Variants of a minibinder for a bacterial tRNA deacylase: questions and predictions

Target, Cys-tRNA(Pro)/Cys-tRNA(Cys) deacylase: MSKDKHVSETPATHLLRQAAVPFSEHPYEYVEHGGALEAARQLGLHPHQVAKTLIMEDENARPLVVVMHGDCEVSTKNLARQTGAKRISPCSPETAQKHSGYQVGGTSPFATRKRMPVWIEATLLDFGVMYVNGGRRGYLIGIAPSVVMKVLGAKPVEASLPKS
Starting binder, a 74-residue minibinder: DYLEVFLAEFALEEGEEPGIVMMRVWRVDPSGKETEVLLAFYDLESGSLDAKVKDLPPEEARALLRRLIEEVLR

Predicted structure:
Amino acid sequence: MSKDKHVSETPATHLLRQAAVPFSEHPYEYVEHGGALEAARQLGLHPHQVAKTLIMEDENARPLVVVMHGDCEVSTKNLARQTGAKRISPCSPETAQKHSGYQVGGTSPFATRKRMPVWIEATLLDFGVMYVNGGRRGYLIGIAPSVVMKVLGAKPVEASLPKS
Amino acid sequence: DYLEVFLAEFALEEGEEPGIVMMRVWRVDPSGKETEVLLAFYDLESGSLDAKVKDLPPEEARALLRRLIEEVLR
Repeated sequence: MSKDKHVSETPATHLLRQAAVPFSEHPYEYVEHGGALEAARQLGLHPHQVAKTLIMEDENARPLVVVMHGDCEVSTKNLARQTGAKRISPCSPETAQKHSGYQVGGTSPFATRKRMPVWIEATLLDFGVMYVNGGRRGYLIGIAPSVVMKVLGAKPVEASLPKS
Repeated sequence: DYLEVFLAEFALEEGEEPGIVMMRVWRVDPSGKETEVLLAFYDLESGSLDAKVKDLPPEEARALLRRLIEEVLR
């Protein structure tokens, strides 16, 4: 029975396999508070090409997903304006885990427990490959950025801020 | 204990009808603790089901999946 053959057992990789989406796997040693920059360092990837997945909420506590360059921060003001929200803020770690169904530090935009609107920083779409968490700590996947648009219905935003 | 069911549909091509339904099921105990007990993907075109079950009796999982698929196809 070949249906149970898999490279990794996360909801994200299961979805991508069901959708016949190619992806590369990039395990690394998880470091608490290391974030996308540490993952990029270990894997020899440019941090601008490694994306972080953030679970945020509007003024009515309605959740949304933001896919952002690992070496950038999110302008919540710009994001609120472009999404039509009055105010956007990060979810607490506990709330983010409840919405996504992933552990903090292992949040993938794919196969989240709650269906949430997905926004992607437009400059991520300029890469042939971007790296995003595959659904567990210490595990990135490389995908064409268009996959996030097609599979998740993501919309582009211009909300990046340089990290100091 | 009771079960919470989360369904999400995915279109594989922009502008097309959804082609895959993801089903994630969580057990909630009386204290409110949540544990994922079922992850399944149902292909709407082929009818293929790929499911992983944890700490849920197989007959209960099968009955639940049958009911959810019927509801999706309704």

The site combines a greasy patch (Leu15, Ala19, Ala111, Val151, Leu152) with basic side chains (Lys98, Arg113, Arg115, Lys150) and the polar His14 and Gln18. The starting binder covers it with strands and a loop. Its Phe10 meets Leu15, Val151 and Leu152, its Arg24 reaches Pro11, Arg113 and the backbone of Gly101 and Ala111, and its Glu34 pairs with Lys98 and Arg113. Both the structures and the verdicts here are computed, not measured, and whether any of these designs really binds is unknown. Each variant is compared with the parent sequence, the best design so far.

1. What happens on replacement of phenylalanine 10 to tyrosine? Phe10, on the first strand, lies against the target's Leu15, Val151 and Leu152.
Prediction: the replacement is predicted to be strongly advantageous, and Tyr10 joins the parent sequence. Tyr10 keeps all three contacts, adds Arg115, and its side chain hydrogen-bonds to the backbone of Ala111. Probably the ring still suits the greasy patch while the added hydroxyl satisfies a polar group beside it.

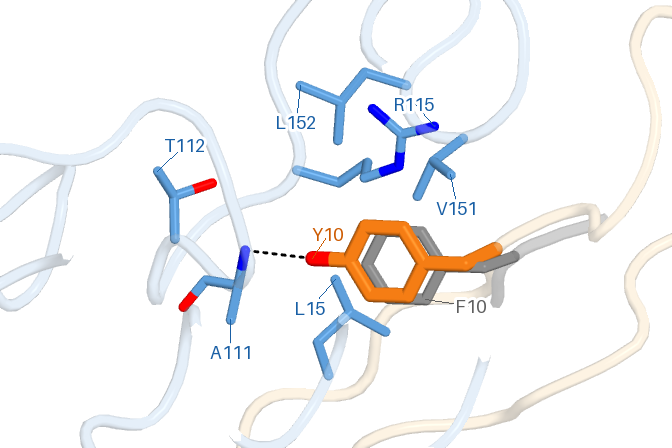
Binder phenylalanine 10 to tyrosine, old side chain gray and new one orange, with target residues including Leu15, Ala111, Arg115, Val151 and Leu152 in blue. Each close-up shows one of several predicted models, with close polar atoms joined by dashes; a bond that most other predictions lack is treated as absent in the text.

2. Can the parent sequence take four replacements together: tyrosine 10 to phenylalanine, leucine 39 to serine, aspartate 50 to glutamine and lysine 52 to alanine? Leu39 touches the target's Pro11 and His14, Asp50 hydrogen-bonds to His14 and Gln18, and Lys52 pairs with Glu9 and rests on His14.
Prediction: the set is predicted to be severely damaging, and the parent sequence is unchanged. The model no longer places the binder with confidence, so there are no new contacts to read. The set removes a hydroxyl, a greasy side chain and two charges, and the blame can't be divided among them.

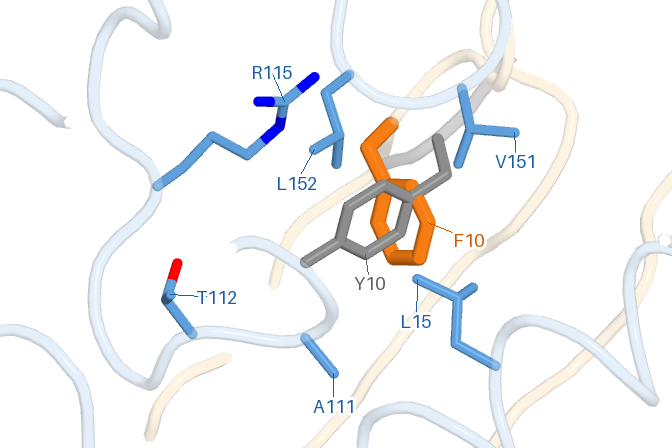
Binder tyrosine 10 to phenylalanine, laid onto the parent's pose, near target Leu15, Ala111, Arg115, Val151 and Leu152.

3. What follows from glutamate 4 to aspartate, leucine 12 to glutamine, glutamate 13 to proline and lysine 52 to asparagine? Glu4 forms a salt bridge with the target's Arg113, Leu12 covers Ala19, Glu13 only grazes Lys150, and Lys52 meets Glu9 and His14.
Prediction: the variant is predicted to be tolerated, with no clear change, and none of it is carried forward. Asp4 and Gln12 lose steady contact and Asn52 only brushes His14, but Pro13 now rests on Val21 and Val151, and Tyr10 also touches Ala111. The new greasy contacts may offset the losses.

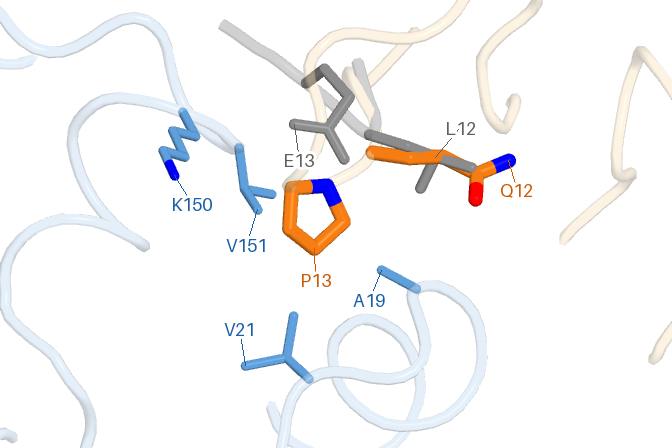
Binder glutamate 13 to proline and leucine 12 to glutamine, near target Ala19, Val21, Lys150 and Val151.

4. Does position 10 accept a charge, with tyrosine 10 to glutamate as the only replacement? Tyr10 still holds its greasy contacts, Arg115 and the backbone of Ala111.
Prediction: this single replacement is predicted to be severely damaging, and Tyr10 stays. No reliable placement remains from which to read contacts. A likely reason is that glutamate, charged and without a ring, is a poor partner for Leu15, Val151 and Leu152, even with Arg115 nearby.

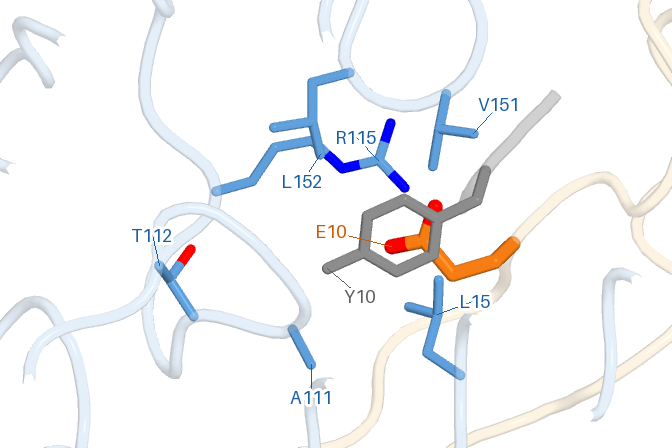
Binder tyrosine 10 to glutamate, near target Leu15, Ala111, Arg115, Val151 and Leu152.

5. How much rests on the loop residue Glu14, tested by glutamate 14 to asparagine? Glu14 lies against the target's Lys150.
Prediction: the replacement is predicted to be tolerated, roughly level with the parent sequence, which keeps Glu14. Asn14 has no steady contact, and Arg24 loses its hydrogen bond to the backbone of Gly101, while the backbone of Glu13 gains one with the backbone of Ala19. The Glu14 contact with Lys150 therefore seems to add little.

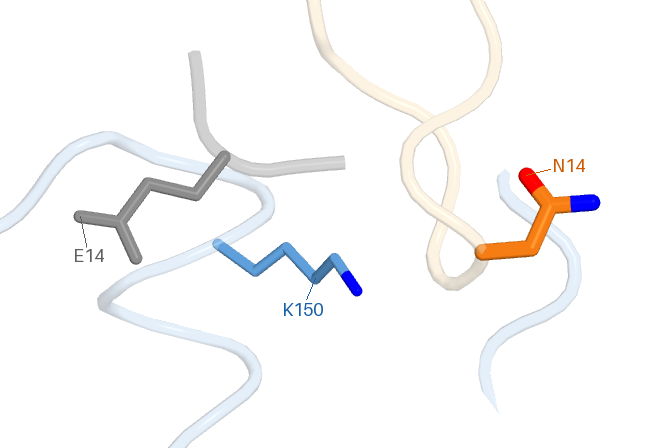
Binder glutamate 14 to asparagine, with the old binder laid onto the new pose, near target Lys150.

6. Would a larger ring fit, in a variant with glutamate 4 to aspartate, tyrosine 10 to tryptophan, alanine 11 to asparagine and arginine 24 to glutamine? Ala11 lightly touches the target's Lys150 and Val151. Arg24 rests on Pro11, and its side chain hydrogen-bonds to the backbone of Gly101 and Ala111.
Prediction: the combination is predicted to be severely damaging and is dropped. The binder's placement becomes unreliable. Tryptophan is bulkier than tyrosine and glutamine lacks arginine's charge, so either could contribute, but this variant cannot separate them.

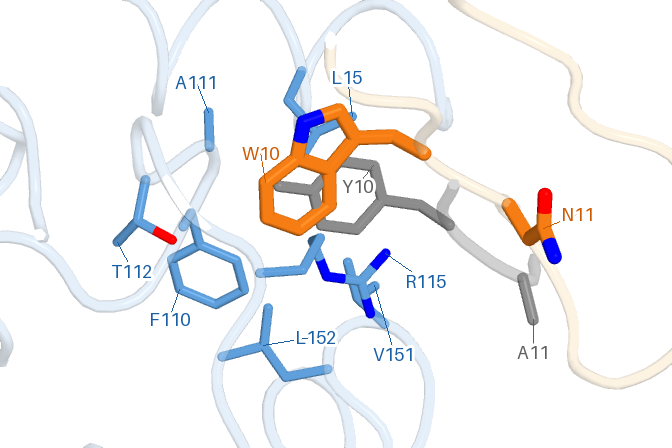
Binder tyrosine 10 to tryptophan and alanine 11 to asparagine, near target Leu15, Phe110, Ala111, Arg115, Val151 and Leu152.

7. What if several polar and greasy anchors change at once: glutamate 13 to glutamine, arginine 24 to alanine, glutamate 34 to alanine and leucine 39 to glutamine? Glu34 bridges to the target's Lys98 and Arg113, Leu39 covers Pro11 and His14, and Arg24 holds the contacts just described.
Prediction: severe damage is predicted, and the parent sequence stands. No trustworthy contacts remain. Losing the charges of Arg24 and Glu34 together is a plausible cause, though neither is tested alone.

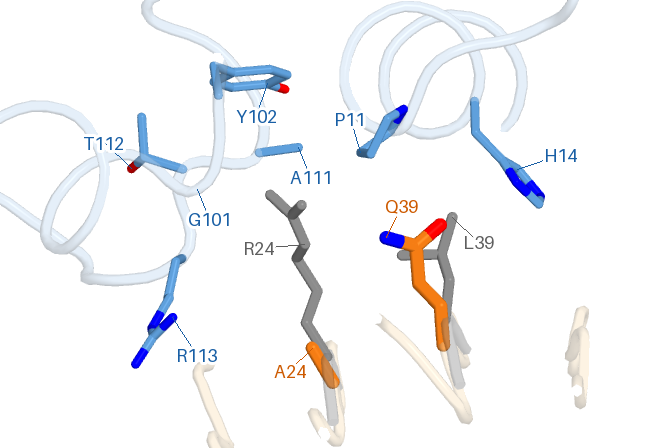
Binder arginine 24 to alanine and leucine 39 to glutamine, laid onto the parent's pose, near target Pro11, His14, Gly101, Ala111 and Arg113.

8. How does the parent sequence respond to glutamate 4 to aspartate, phenylalanine 6 to asparagine, alanine 11 to proline and aspartate 50 to histidine? Glu4 pairs with the target's Arg113, Phe6 lies on the same arginine, Ala11 grazes Lys150 and Val151, and Asp50 hydrogen-bonds to His14 and Gln18.
Prediction: the set is predicted to be advantageous, a plain gain, and all four replacements enter the parent sequence. Asp4 keeps the salt bridge, Asn6 still touches Arg113, and Pro11 settles on Val151. His50 only grazes its old partners, Tyr10 loses Val151 and Phe41 loses Gln18. The contacts do not show which replacement brings the gain.

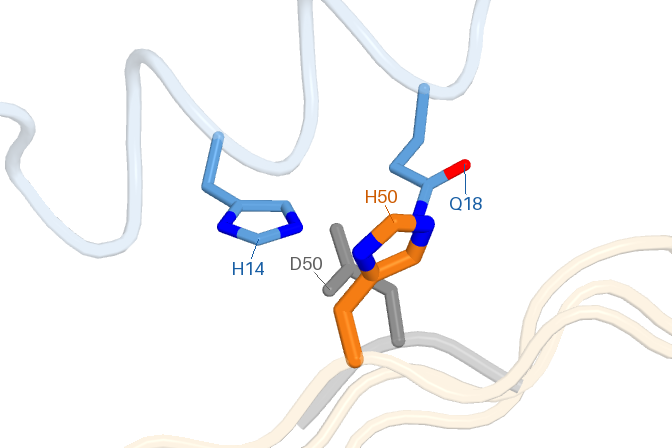
Binder aspartate 50 to histidine, near target His14 and Gln18.

9. What do leucine 12 to methionine and glycine 19 to alanine do? Leu12 covers the target's Ala19, and the binder's Gly19 has no steady contact.
Prediction: the pair is predicted to be advantageous, again plainly, and both replacements are carried forward. Met12 moves to Arg115 and Leu152, with a backbone-to-backbone hydrogen bond to Val151. Glu13 gains contact and a backbone-to-backbone hydrogen bond with Lys150, and Glu16 forms a salt bridge with it. Lost are a backbone hydrogen bond from Glu9 to Arg115 and the binder's Pro11 contact with Val151. Ala19 still touches nothing steadily. The acidic loop's closer hold on basic Lys150 may help, but the two replacements are not separated.

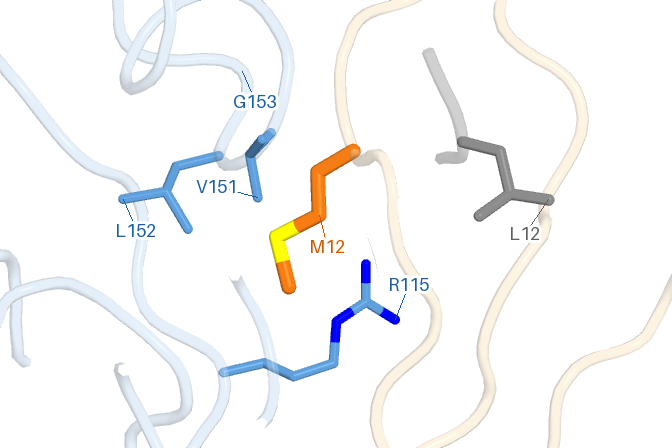
Binder leucine 12 to methionine, with the old binder laid onto the new pose, near target Arg115, Val151, Leu152 and Gly153.

10. Can the variant carry aspartate 4 to glutamate, asparagine 6 to glutamine, arginine 24 to phenylalanine and lysine 52 to histidine? Asp4 and Asn6 both meet the target's Arg113, Arg24 holds Pro11 and the backbone of Gly101 and Ala111, and Lys52 now barely reaches Glu9.
Prediction: it is predicted to be severely damaging, and nothing is kept. The pose is lost. Phenylalanine cannot replace arginine's charge or side-chain hydrogen bonds, which may matter here, but three other changes accompany it.

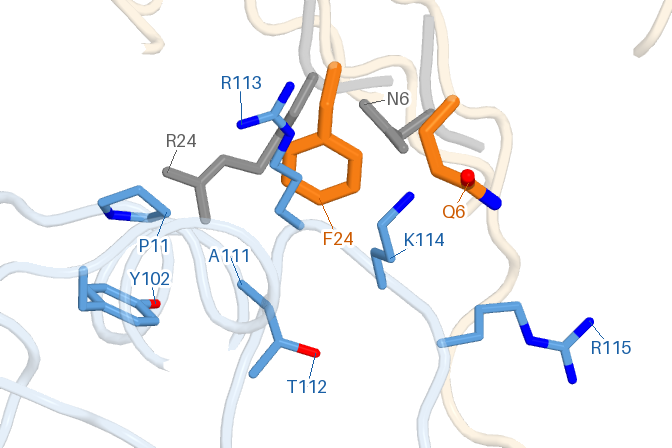
Binder arginine 24 to phenylalanine and asparagine 6 to glutamine, laid onto the parent's pose, near target Pro11, Ala111, Arg113 and Arg115.

11. What comes of leucine 7 to glutamine, methionine 22 to phenylalanine, arginine 24 to asparagine and leucine 39 to tyrosine? Leu7 grazes the target's Arg115, Met22 covers Ala111, Leu39 now touches Pro11 alone, and Arg24 is as before.
Prediction: severe damage is predicted, so the parent sequence remains. The model gives no dependable interface. Asparagine is shorter than arginine and uncharged, a possible factor among four.

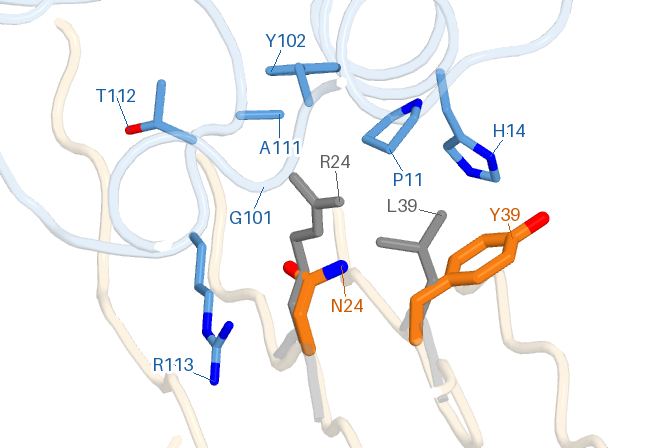
Binder arginine 24 to asparagine and leucine 39 to tyrosine, laid onto the parent's pose, near target Pro11, His14, Gly101, Ala111 and Arg113.

12. Is there room for alanine 8 to arginine, methionine 12 to leucine, arginine 24 to tyrosine and glutamate 34 to isoleucine? Ala8 rests on the target's Arg115, Met12 on Arg115 and Leu152, and Glu34 contacts Lys98 and pairs with Arg113, while Arg24 keeps its role.
Prediction: the group is predicted to be severely damaging and is set aside. Again no confident placement survives. Arg8 would put like charge beside Arg115, and Ile34 gives up a salt bridge, so both are suspects, neither proven.

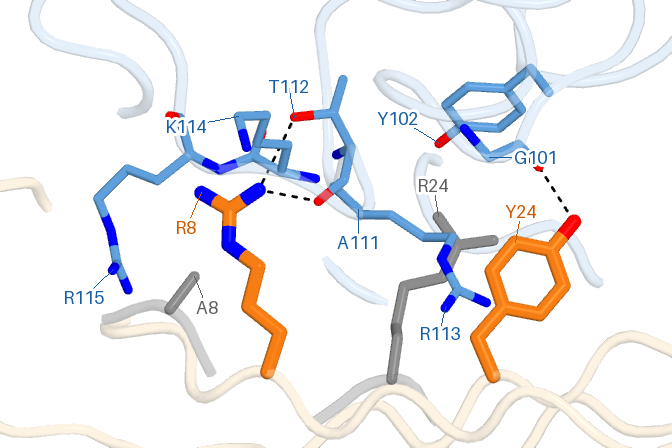
Binder arginine 24 to tyrosine and alanine 8 to arginine, near target Gly101, Ala111, Arg113, Lys114 and Arg115.

13. Does the loop need its proline, tested by proline 11 to glutamine alone? The binder's Pro11 lies on the target's Lys150.
Prediction: the replacement is predicted to be damaging, to a plain but not extreme degree, and Pro11 stays. Gln11 only grazes Lys150 and Val151. Met12 loses Arg115, Leu152 and its backbone link to Val151, returning to Ala19, while Tyr10 gains Arg115. The likely cost is the disturbed loop, more than the proline contact itself.

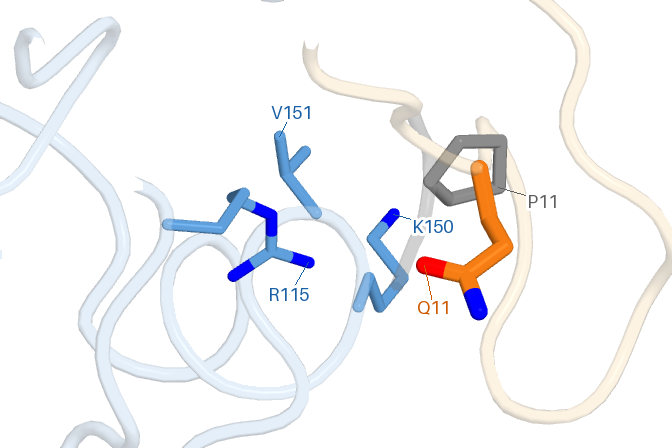
Binder proline 11 to glutamine, near target Arg115, Lys150 and Val151.

14. Is one extra carbon harmless in asparagine 6 to glutamine, made alone? Asn6 touches the target's Arg113.
Prediction: it is predicted to be severely damaging, and Asn6 is retained. Gln6 still touches Arg113, yet Glu13 and Glu16 lose their contacts with Lys150. Glutamine is longer but equally polar, and the contacts do not explain how a change here reaches that loop.

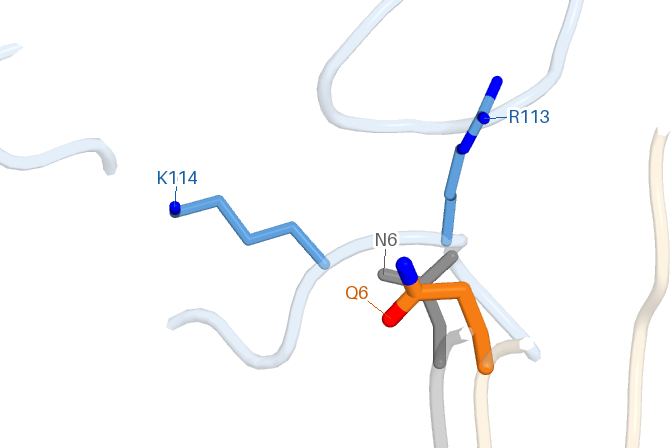
Binder asparagine 6 to glutamine, near target Arg113 and Lys114.

15. What do glutamate 13 to aspartate and phenylalanine 41 to valine do together? Glu13 holds the target's Lys150, partly through its backbone, and Phe41 covers His14 and Leu15.
Prediction: the pair is predicted to be damaging, plainly so, and neither is adopted. Asp13 has no steady contact and Glu16 loses its salt bridge with Lys150. Val41 touches Gln18 instead. Pro11 gains Val151, Met22 gains Leu15, and the backbone of Met12 hydrogen-bonds to Arg115. Valine's smaller, ring-free side chain may cover less, but the loss at Lys150 is equally suspect.

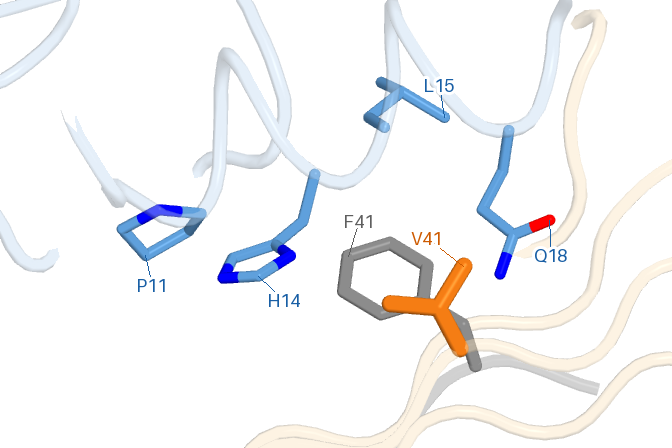
Binder phenylalanine 41 to valine, near target Pro11, His14, Leu15 and Gln18.

16. How does the interface take asparagine 6 to alanine with glutamate 13 to lysine? Asn6 lies on the target's Arg113 and Glu13 on Lys150.
Prediction: the pair is predicted to be severely damaging, and the parent sequence is kept. Ala6 still touches Arg113, but Lys13 barely meets Lys150. Met12 drops Arg115, Leu152 and its backbone link to Val151 for Ala19, while Tyr10 gains Arg115 and the backbone of Glu9 hydrogen-bonds to it. Lysine facing lysine is a likely source of repulsion, though Ala6 may share the blame.

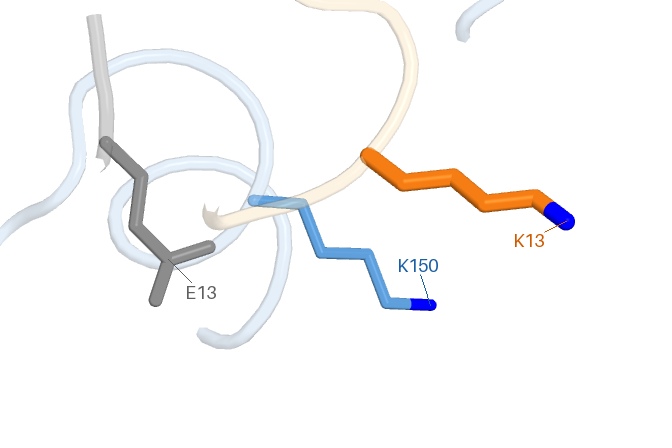
Binder glutamate 13 to lysine, with the old binder laid onto the new pose, near target Lys150.

The overall best is the parent sequence that emerges from variant 9, predicted to be far better than the start. It carries Asp4, Asn6, Tyr10, Pro11, Met12, Ala19 and His50.
Final binder: DYLDVNLAEYPMEEGEEPAIVMMRVWRVDPSGKETEVLLAFYDLESGSLHAKVKDLPPEEARALLRRLIEEVLR

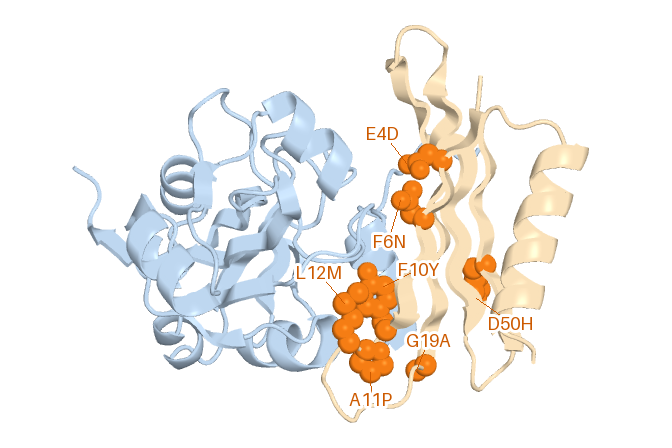
The whole final complex, target pale blue and binder pale orange, with side chains that differ from the start as orange spheres.

What does this target want from a binder? The predictions favor tyrosine at position 10, an aromatic ring with a hydroxyl against Leu15, Val151, Leu152 and the backbone of Ala111; glutamate there is clearly disfavored. They favor keeping Asn6, since glutamine alone is costly, and Pro11 in the loop. Methionine 12 accompanies a gain, but only alongside Ala19.

Other lessons are less certain. Every variant that replaces Arg24 fares far worse, and every one that replaces Glu34 or Leu39 does too, but always in company. Keeping arginine at 24, an acid at 34 facing Lys98 and Arg113, and leucine at 39 near Pro11 is the cautious choice. An acid at position 4 suits Arg113, though its loss of contact in variant 3 is tolerated. Near Lys150, acidic residues look sensible and lysine looks risky, yet Glu14 appears dispensable and Pro13 was tolerated in an earlier parent sequence. Avoid placing a charge in the greasy patch, adding positive charge beside the target's basic residues, or changing several anchors at once.